Scientist: The target is a flagellar protein from Novibacillus thermophilus: MNRIGNCSRCGKVFVRYRQQSLCPACTEKREQDFMRCRDYLRDNPETRMKELSEATGVSVREIIQFIIEGRLVLTKDNPNMFYHCESCGKRIRSGRLCSQCEKRLTDEVEKVVQKKHDRDSLHSNVRHKYRIYKPKN

The starting minibinder is: GEDFEEELLEYSDEEEAERFKKRFLIILKKFGVKLGELTEEEFEEILRILLSYNINNPKIAKFLYRFMKERYLKSKRKKQ

Here is the predicted structure of the unmutated complex.
């Protein structure tokens, strides 16, 4: 059984368990980084993103990933923590996209998937069209 | 494997690509679709949609495209 993979952060070969993308060392460091961010934000609720990053030594990019993953949750107690929608740049406090961009993305993808479902139905409906070559109408 | 300039990309770009792949697959799962069930045209269209919502790093878009195309082709071979 092939359990060997490369860490997506450091590149080292390691034995994968489940669907891990990081080796144990990178995983542990990431957990320590998260705990420092969580504890600092708890103790300094009005901190800004840059301040949190500087105080903990954790990159802004990684802090945002913790927020996207739902591990760091920004509440009204954290009024100065925000980042930006990856698409339009609007200020957001969770996710990768603001609600408008998320809805647009989802709607656009749904249209492609609906085309696929319609194609699949047409293949299923080919027999029906032969039967009704007078499709109703 | 080809020798592109993308072989000079930092680990953060590779990690970003893995996160992008996970996001792509999660979105497909919401609609009950597996990557290998898409035609090439459907895959390209969805990929273009997702890439258009990632304006923060347009340089990485080429890397993400190639990264995802490779995974798509592997998914087609496993047969789905």
């Amino acid at each position: 059984m092939n359990r060997i993979g490369n860490c997506s952060r450091c590149g080292k070969v390691f034995v994968r368990y489940r669907q891990q993308s990081l080796c144990p060392a990178c995983t542990e460091k990431r957990e320590q980084d998260f705990m420092r961010c969580r504890d600092y934000l708890r103790d300094n609720p009005e901190t800004r993103m840059k301040e949190l990053s500087e105080a903990t030594g954790v990159s802004v990019r990684e802090i945002i990933q913790f927020i996207i993953e739902g591990r760091l949750v920004l509440t009204k107690d954290n009024p100065n923590m925000f980042y930006h929608c990856e698409s339009c740049g609007k200020r957001i406090r969770s996710g990768r996209l603001c609600s408008q961009c998320e809805k647009r993305l989802t709607d656009e993808v749904e249209k492609v998937v609906q085309k696929k479902h319609d194609r699949d139905s047409l293949h299923s409906n080919v027999r029906h069209k032969y039967r009704i070559y007078k499709p109703k109408n | 494997g080809e020798d592109f300039e993308e072989e000079l990309l930092e680990y953060s770009d590779e990690e970003e690509a893995e996160r992008f792949k996970k996001r792509f697959l999660i979105i497909l799962k919401k609609f009950g679709v597996k990557l290998g069930e898409l035609t090439e045209e459907e895959f390209e269209e969805i990929l273009r949609i997702l890439l258009s919502y990632n304006i923060n790093n347009p340089k990485i878009a080429k890397f993400l495209y190639r990264f995802m195309k490779e995974r798509y082709l592997k998914s087609k071979r496993k047969k789905q």

Every structure and effect here is a prediction, and none is measured. What does I27M+E37I+E45M do to the binder in the first trial?

Colleague: It is predicted to be strongly deleterious. In the starting template, I27 in helix 1 rests on target V109, loop residue E37 grazes target K116, and E45 in helix 2 meets target V112 and pairs with K115. Methionine cannot keep that salt bridge, but the variant has no reliable placement, so the cause is uncertain.

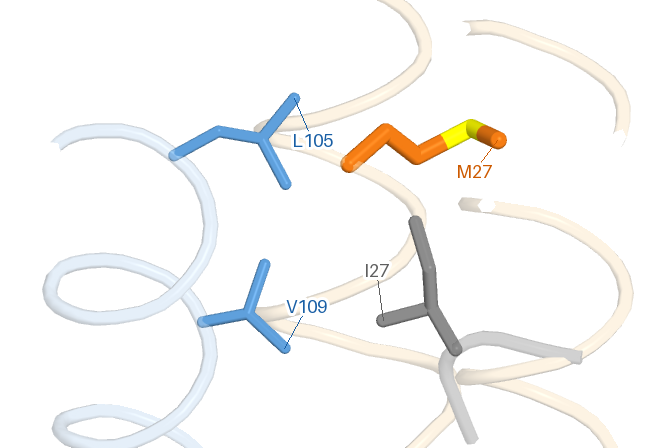
I27M is overlaid on the template's pose, with the old side chain gray, the new one orange, and target L105 and V109 blue. In every panel, a dashed line is a polar contact in that particular model; the text follows the consensus of the predictions, so the two can differ.

Scientist: What about R19K+E42F+N56F?

Colleague: Predicted binding is greatly reduced, with no dependable pose. Binder R19 in helix 1 forms salt bridges with target E62 and E69, E42 in helix 2 forms one with target R119, and loop residue N56 brushes target E86. Losing the charge of E42 may contribute.

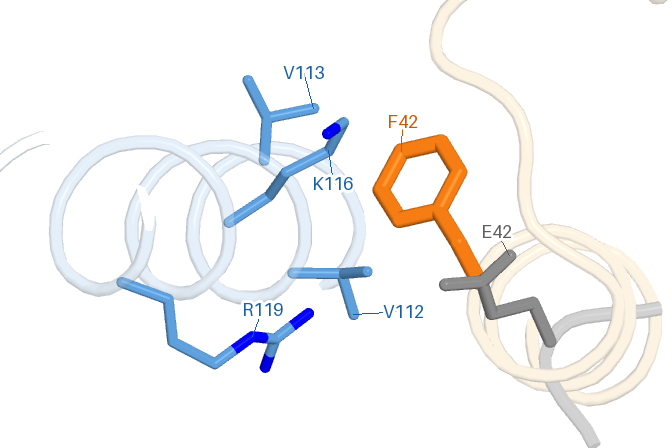
E42F is shown with target V112, V113, K116 and R119.

Scientist: And R23K+I27V+I49M?

Colleague: By the model, this design is far less likely to bind. Binder R23 in helix 1 lies against target R96, while I27 and helix 2's I49 share target V109. These mutations preserve charge or hydrophobicity, so shape may matter, though the new contacts cannot be resolved.

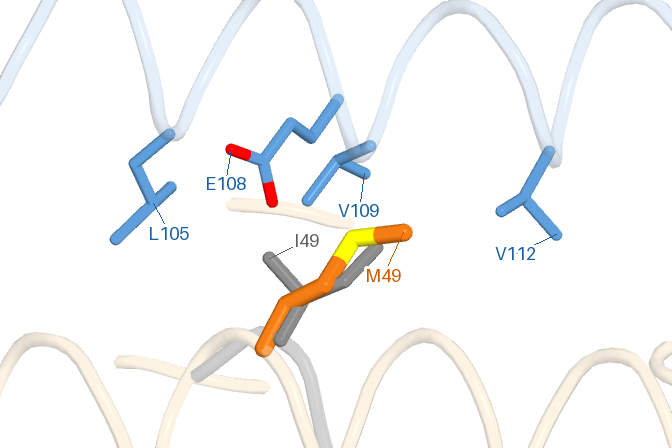
I49M is overlaid on the template's pose beside target L105, E108, V109 and V112.

Scientist: How does E37D+E45Y+Y53N fare?

Colleague: It is expected to reduce affinity sharply. Binder Y53 in helix 2 nestles among target S87, L97, C101, R104 and L105 and hydrogen-bonds to E108. Asparagine probably cannot fill that space, and E45Y also removes a salt bridge partner. Without a trustworthy pose, neither can be singled out.

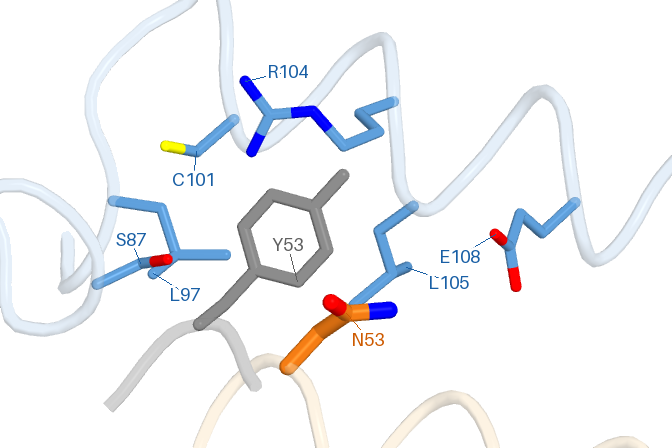
Y53N is shown among target S87, L97, C101, R104, L105 and E108.

Scientist: What comes of E7R+E14A+I55F?

Colleague: Predicted binding is improved, and this becomes the template. In helix 1, binder A14 touches target S8 as the glutamate does, and the unchanged E18 gains contact with target S21. Neither position 7 in that helix nor loop position 55 steadily engages the target before or after, so the contacts explain little of the gain.

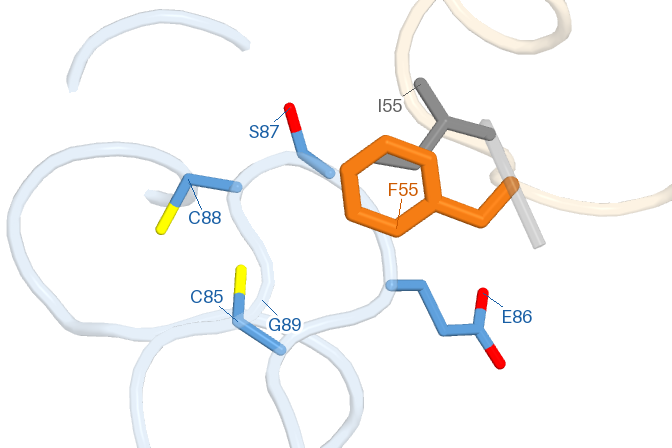
I55F is shown with target C85, E86, S87, C88 and G89.

Scientist: What does E15L+F31L+Y53R do?

Colleague: It is far inferior by the score, and its placement is uncertain. In the template, helix 1's E15 pairs with target R9, and F31 covers target V109, E110 and V113. With Y53 replaced too, the binder gives up a salt bridge and two aromatic rings, any of which might matter.

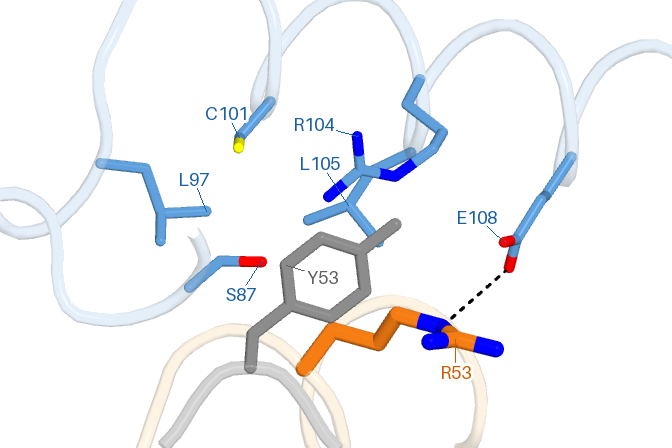
Y53R is shown among target S87, L97, C101, R104, L105 and E108.

Scientist: And E18Y+R23W+E45R?

Colleague: This set is predicted to be beneficial, and it joins the template. Binder Y18 keeps the contact with target S21 and also reaches S8. W23 gives up the arginine's salt bridge with target E86, but stays against R96 without a like charge and extends to L105. R45 still touches target V112 but loses the pairing with K115. Broader aromatic packing and less repulsion plausibly outweigh the lost salt bridges, though no mutation is tested alone.

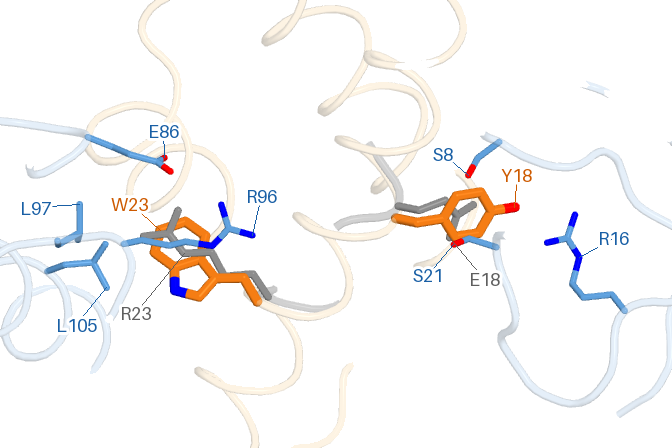
R23W and E18Y are shown with target S8, R16, S21, E86, R96, L97 and L105.

Scientist: What happens with S12D+V33E+N56P?

Colleague: A large drop in affinity is expected, and no convincing pose emerges. Binder S12 in helix 1 has no lasting contact, while loop residue V33 sits on target V113. A charge beside that nonpolar side chain could be costly, as could a proline constraining the loop at 56.

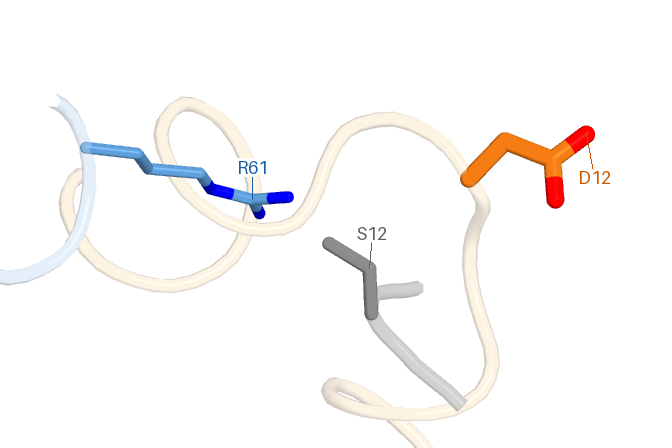
S12D is overlaid on the template's pose near target R61.

Scientist: How about K21R+F31H+L38F?

Colleague: Predicted binding is much reduced, and the binder shifts. In helix 1, R21 loses the lysine's hydrogen bond to target Q19, while F38 in the loop only skims the target. Binder H31 keeps target T106 and hydrogen-bonds to E102, but leaves V109, E110 and V113. Binder I27 also leaves target V109, and A14 and Y18 leave target S8. New packing by binder F20 and W23 apparently fails to compensate.

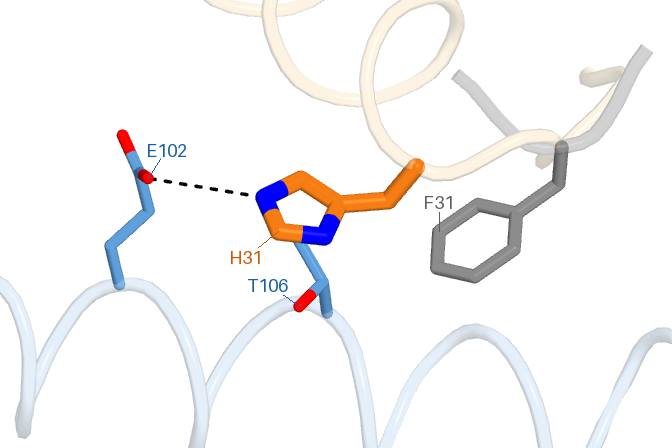
F31H is shown with target E102 and T106, with the old binder overlaid on the new pose.

Scientist: What is the result for L50Y+N56Q+K74R?

Colleague: It is predicted to be highly deleterious. Binder position 50 in helix 2 still meets target L105, position 56 remains peripheral, and position 74 in helix 3 stays positive near target R3. Tyrosine may fit the leucine's space poorly, but these similar contacts do not explain the loss.

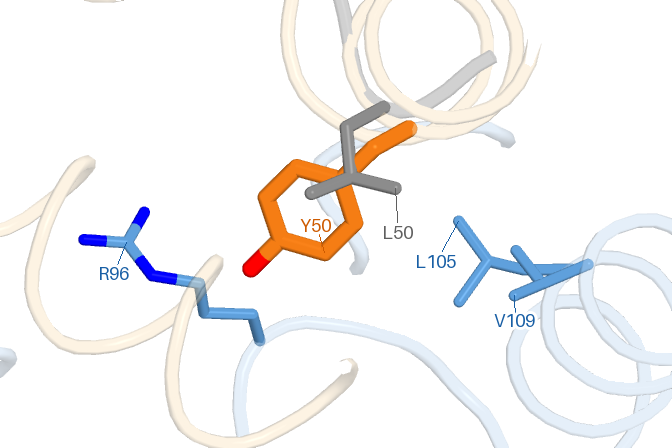
L50Y is shown with target R96, L105 and V109.

Scientist: And R19E+Y53R+K78A?

Colleague: The design is inferior by the score. Binder R53 abandons the tyrosine's site around target L97 and L105, pairing with E86 but approaching the positive R96. Binder E19 trades like-charge neighbors, target R9 and R30, for another, E69, and loses contact with Q65. Binder positions 74 and 78 no longer put charge near target R3, but that relief seems insufficient against the lost packing.

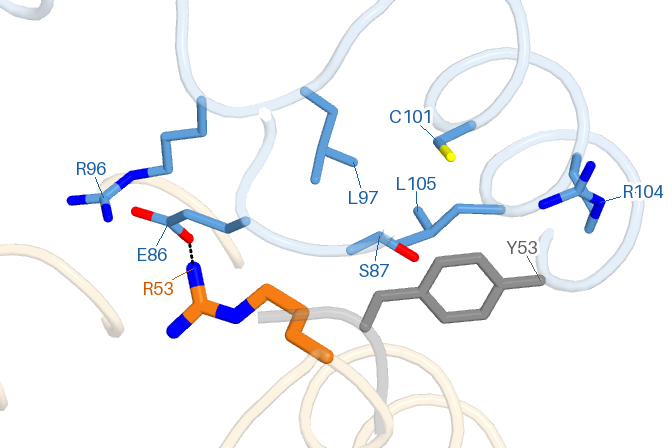
Y53R is shown with target E86, R96, L97, C101, R104 and L105.

Scientist: Where does W23V+F31W+I46H land?

Colleague: It is much less likely to bind, by the model, which cannot place it reliably. Binder I46 in helix 2 normally contacts target V109 and V112, a nonpolar surface that probably suits histidine poorly. Shrinking W23 and enlarging F31 may also disturb the fit.

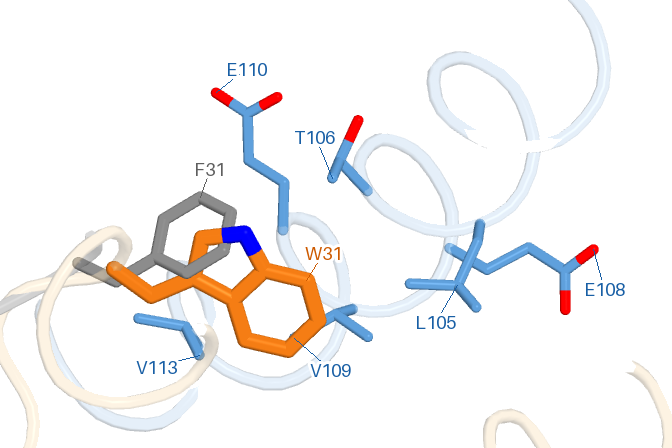
F31W is overlaid on the template's pose near target T106, V109, E110 and V113.

Scientist: What about Y18F+F20Y+F55Y?

Colleague: These mutations are expected to reduce affinity. Each removes or adds just a hydroxyl. Binder F18 retains target S8 and S21, and neither Y20 in helix 1 nor Y55 makes a steady contact. Binder W23 even gains target L97, so the contacts leave the decline unexplained.

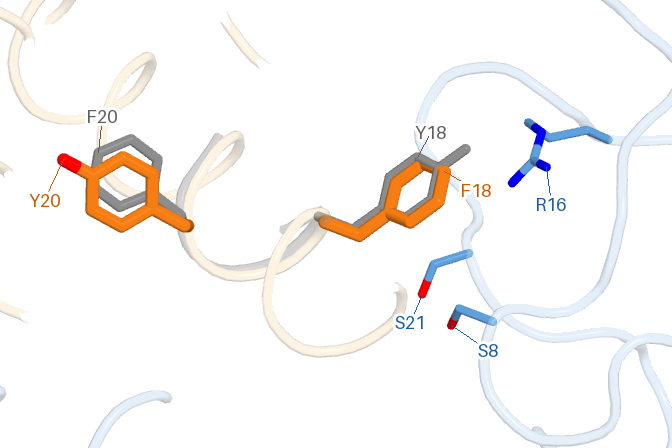
Y18F and F20Y are shown with target S8, R16 and S21.

Scientist: How does E16V+F31A+F55I compare?

Colleague: Predicted binding is reduced. Binder V16 in helix 1 loses the glutamate's salt bridge to target R61, A31 keeps target T106 and V109 but not E110 or V113, and I55 has no steady partner. The pose moves, gaining contacts at target Q19, R96 and L97 while taking binder A14 and Y18 off target S8 and binder I27 off target V109. The similar losses in the F31H trial suggest that phenylalanine helps hold helix 1 in place.

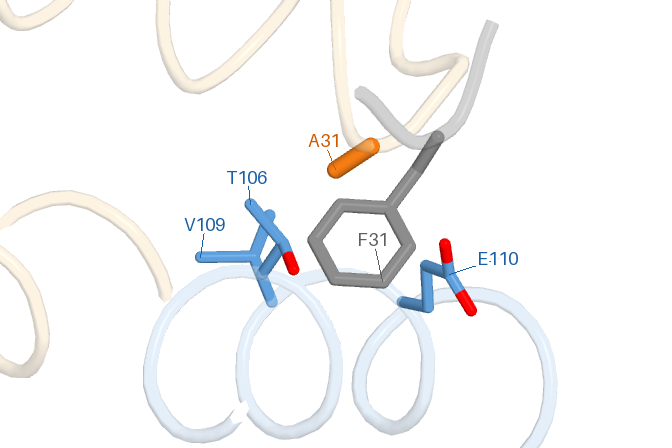
F31A is shown with target T106, V109 and E110, with the old binder overlaid on the new pose.

Scientist: And S12Q+Y18K+R19V?

Colleague: By the score, it is greatly inferior. Binder Q12 just reaches target R61, K18 makes only glancing contacts in place of the tyrosine's packing, and V19 meets target I68 and E69 instead of Q65. Binder Y11 gains target S8 as A14 loses it, and binder E15 loses its salt bridge to target R9. This stretch of helix 1 seems less well seated.

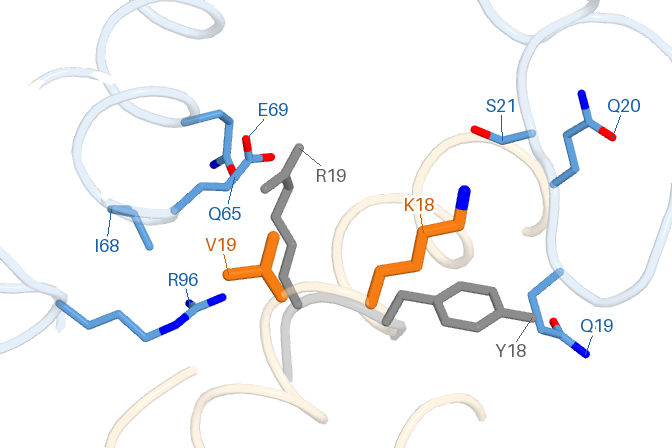
R19V and Y18K are shown with target Q19, Q20, S21, Q65, I68 and E69, with the old binder overlaid on the new pose.

Scientist: What does E15S+W23D+I46F give?

Colleague: It is predicted to be severely deleterious, leaving no credible pose. Serine lacks the charge that pairs binder E15 with target R9, aspartate lacks the ring that W23 lays on target R96 and L105, and binder F46 may crowd target V109 and V112.

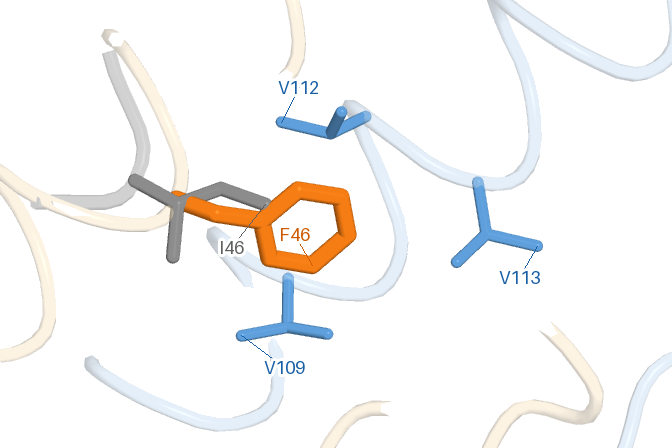
I46F is shown with target V109, V112 and V113.

Scientist: How about Y18F+E37F+I46M?

Colleague: Affinity is expected to fall steeply, and the placement is again unresolved. Flexible methionine may match target V109 and V112 less well than branched isoleucine. However, Y18F and changes at binder E37 also occur in other inferior designs, so the blame cannot be assigned.

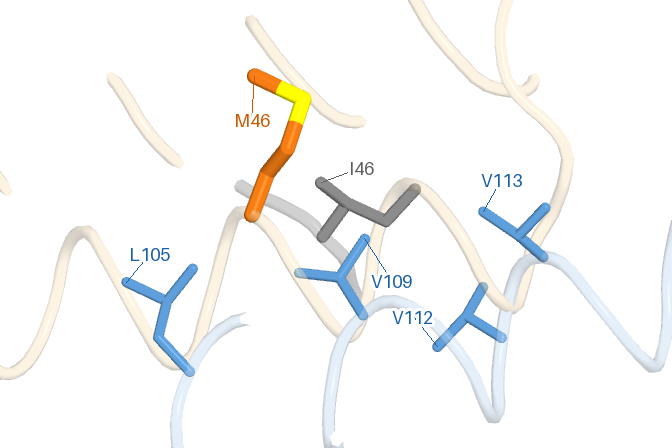
I46M is overlaid on the template's pose beside target L105, V109, V112 and V113.

Scientist: Which design is best overall?

Colleague: The template carrying E7R+E14A+I55F and E18Y+R23W+E45R. Its predicted binding is improved over the start, and its interface is modelled with confidence: GEDFEERLLEYSDAEEAYRFKKWFLIILKKFGVKLGELTEEEFERILRILLSYNFNNPKIAKFLYRFMKERYLKSKRKKQ

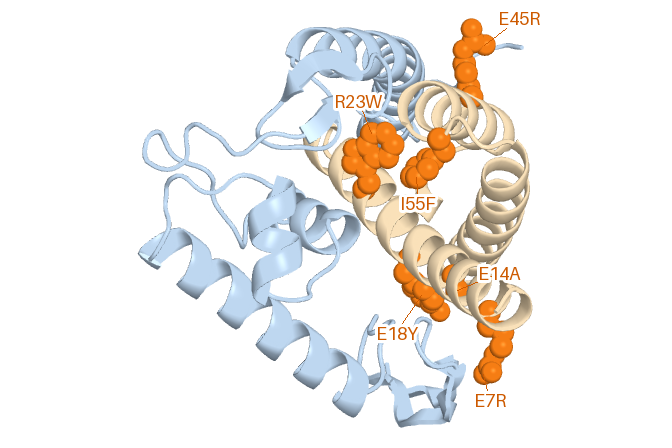
The final complex shows the target in pale blue and the binder in pale orange, with side chains that differ from the start as orange spheres.

Scientist: So what does this target want from a binder?

Colleague: The predictions favor nonpolar cover for the target helix bearing L105, V109, V112 and V113, supplied by binder I27, V33, I46, I49 and L50, together with the rings of F31 and Y53. They also favor aromatics at binder 23, against target R96 and L105, and at binder 18, against target S8 and S21. Around this packing, the acidic binder residues E15, E16 and E42 pair with target R9, R61 and R119, while binder K30 pairs with target E102 and binder K21 hydrogen-bonds to target Q19.

Because the mutations come in groups, each preference is an inference. Still, the predictions argue against replacing binder F31 or Y53, reshaping the aliphatic side chains even conservatively, or putting polar groups against the target's valines.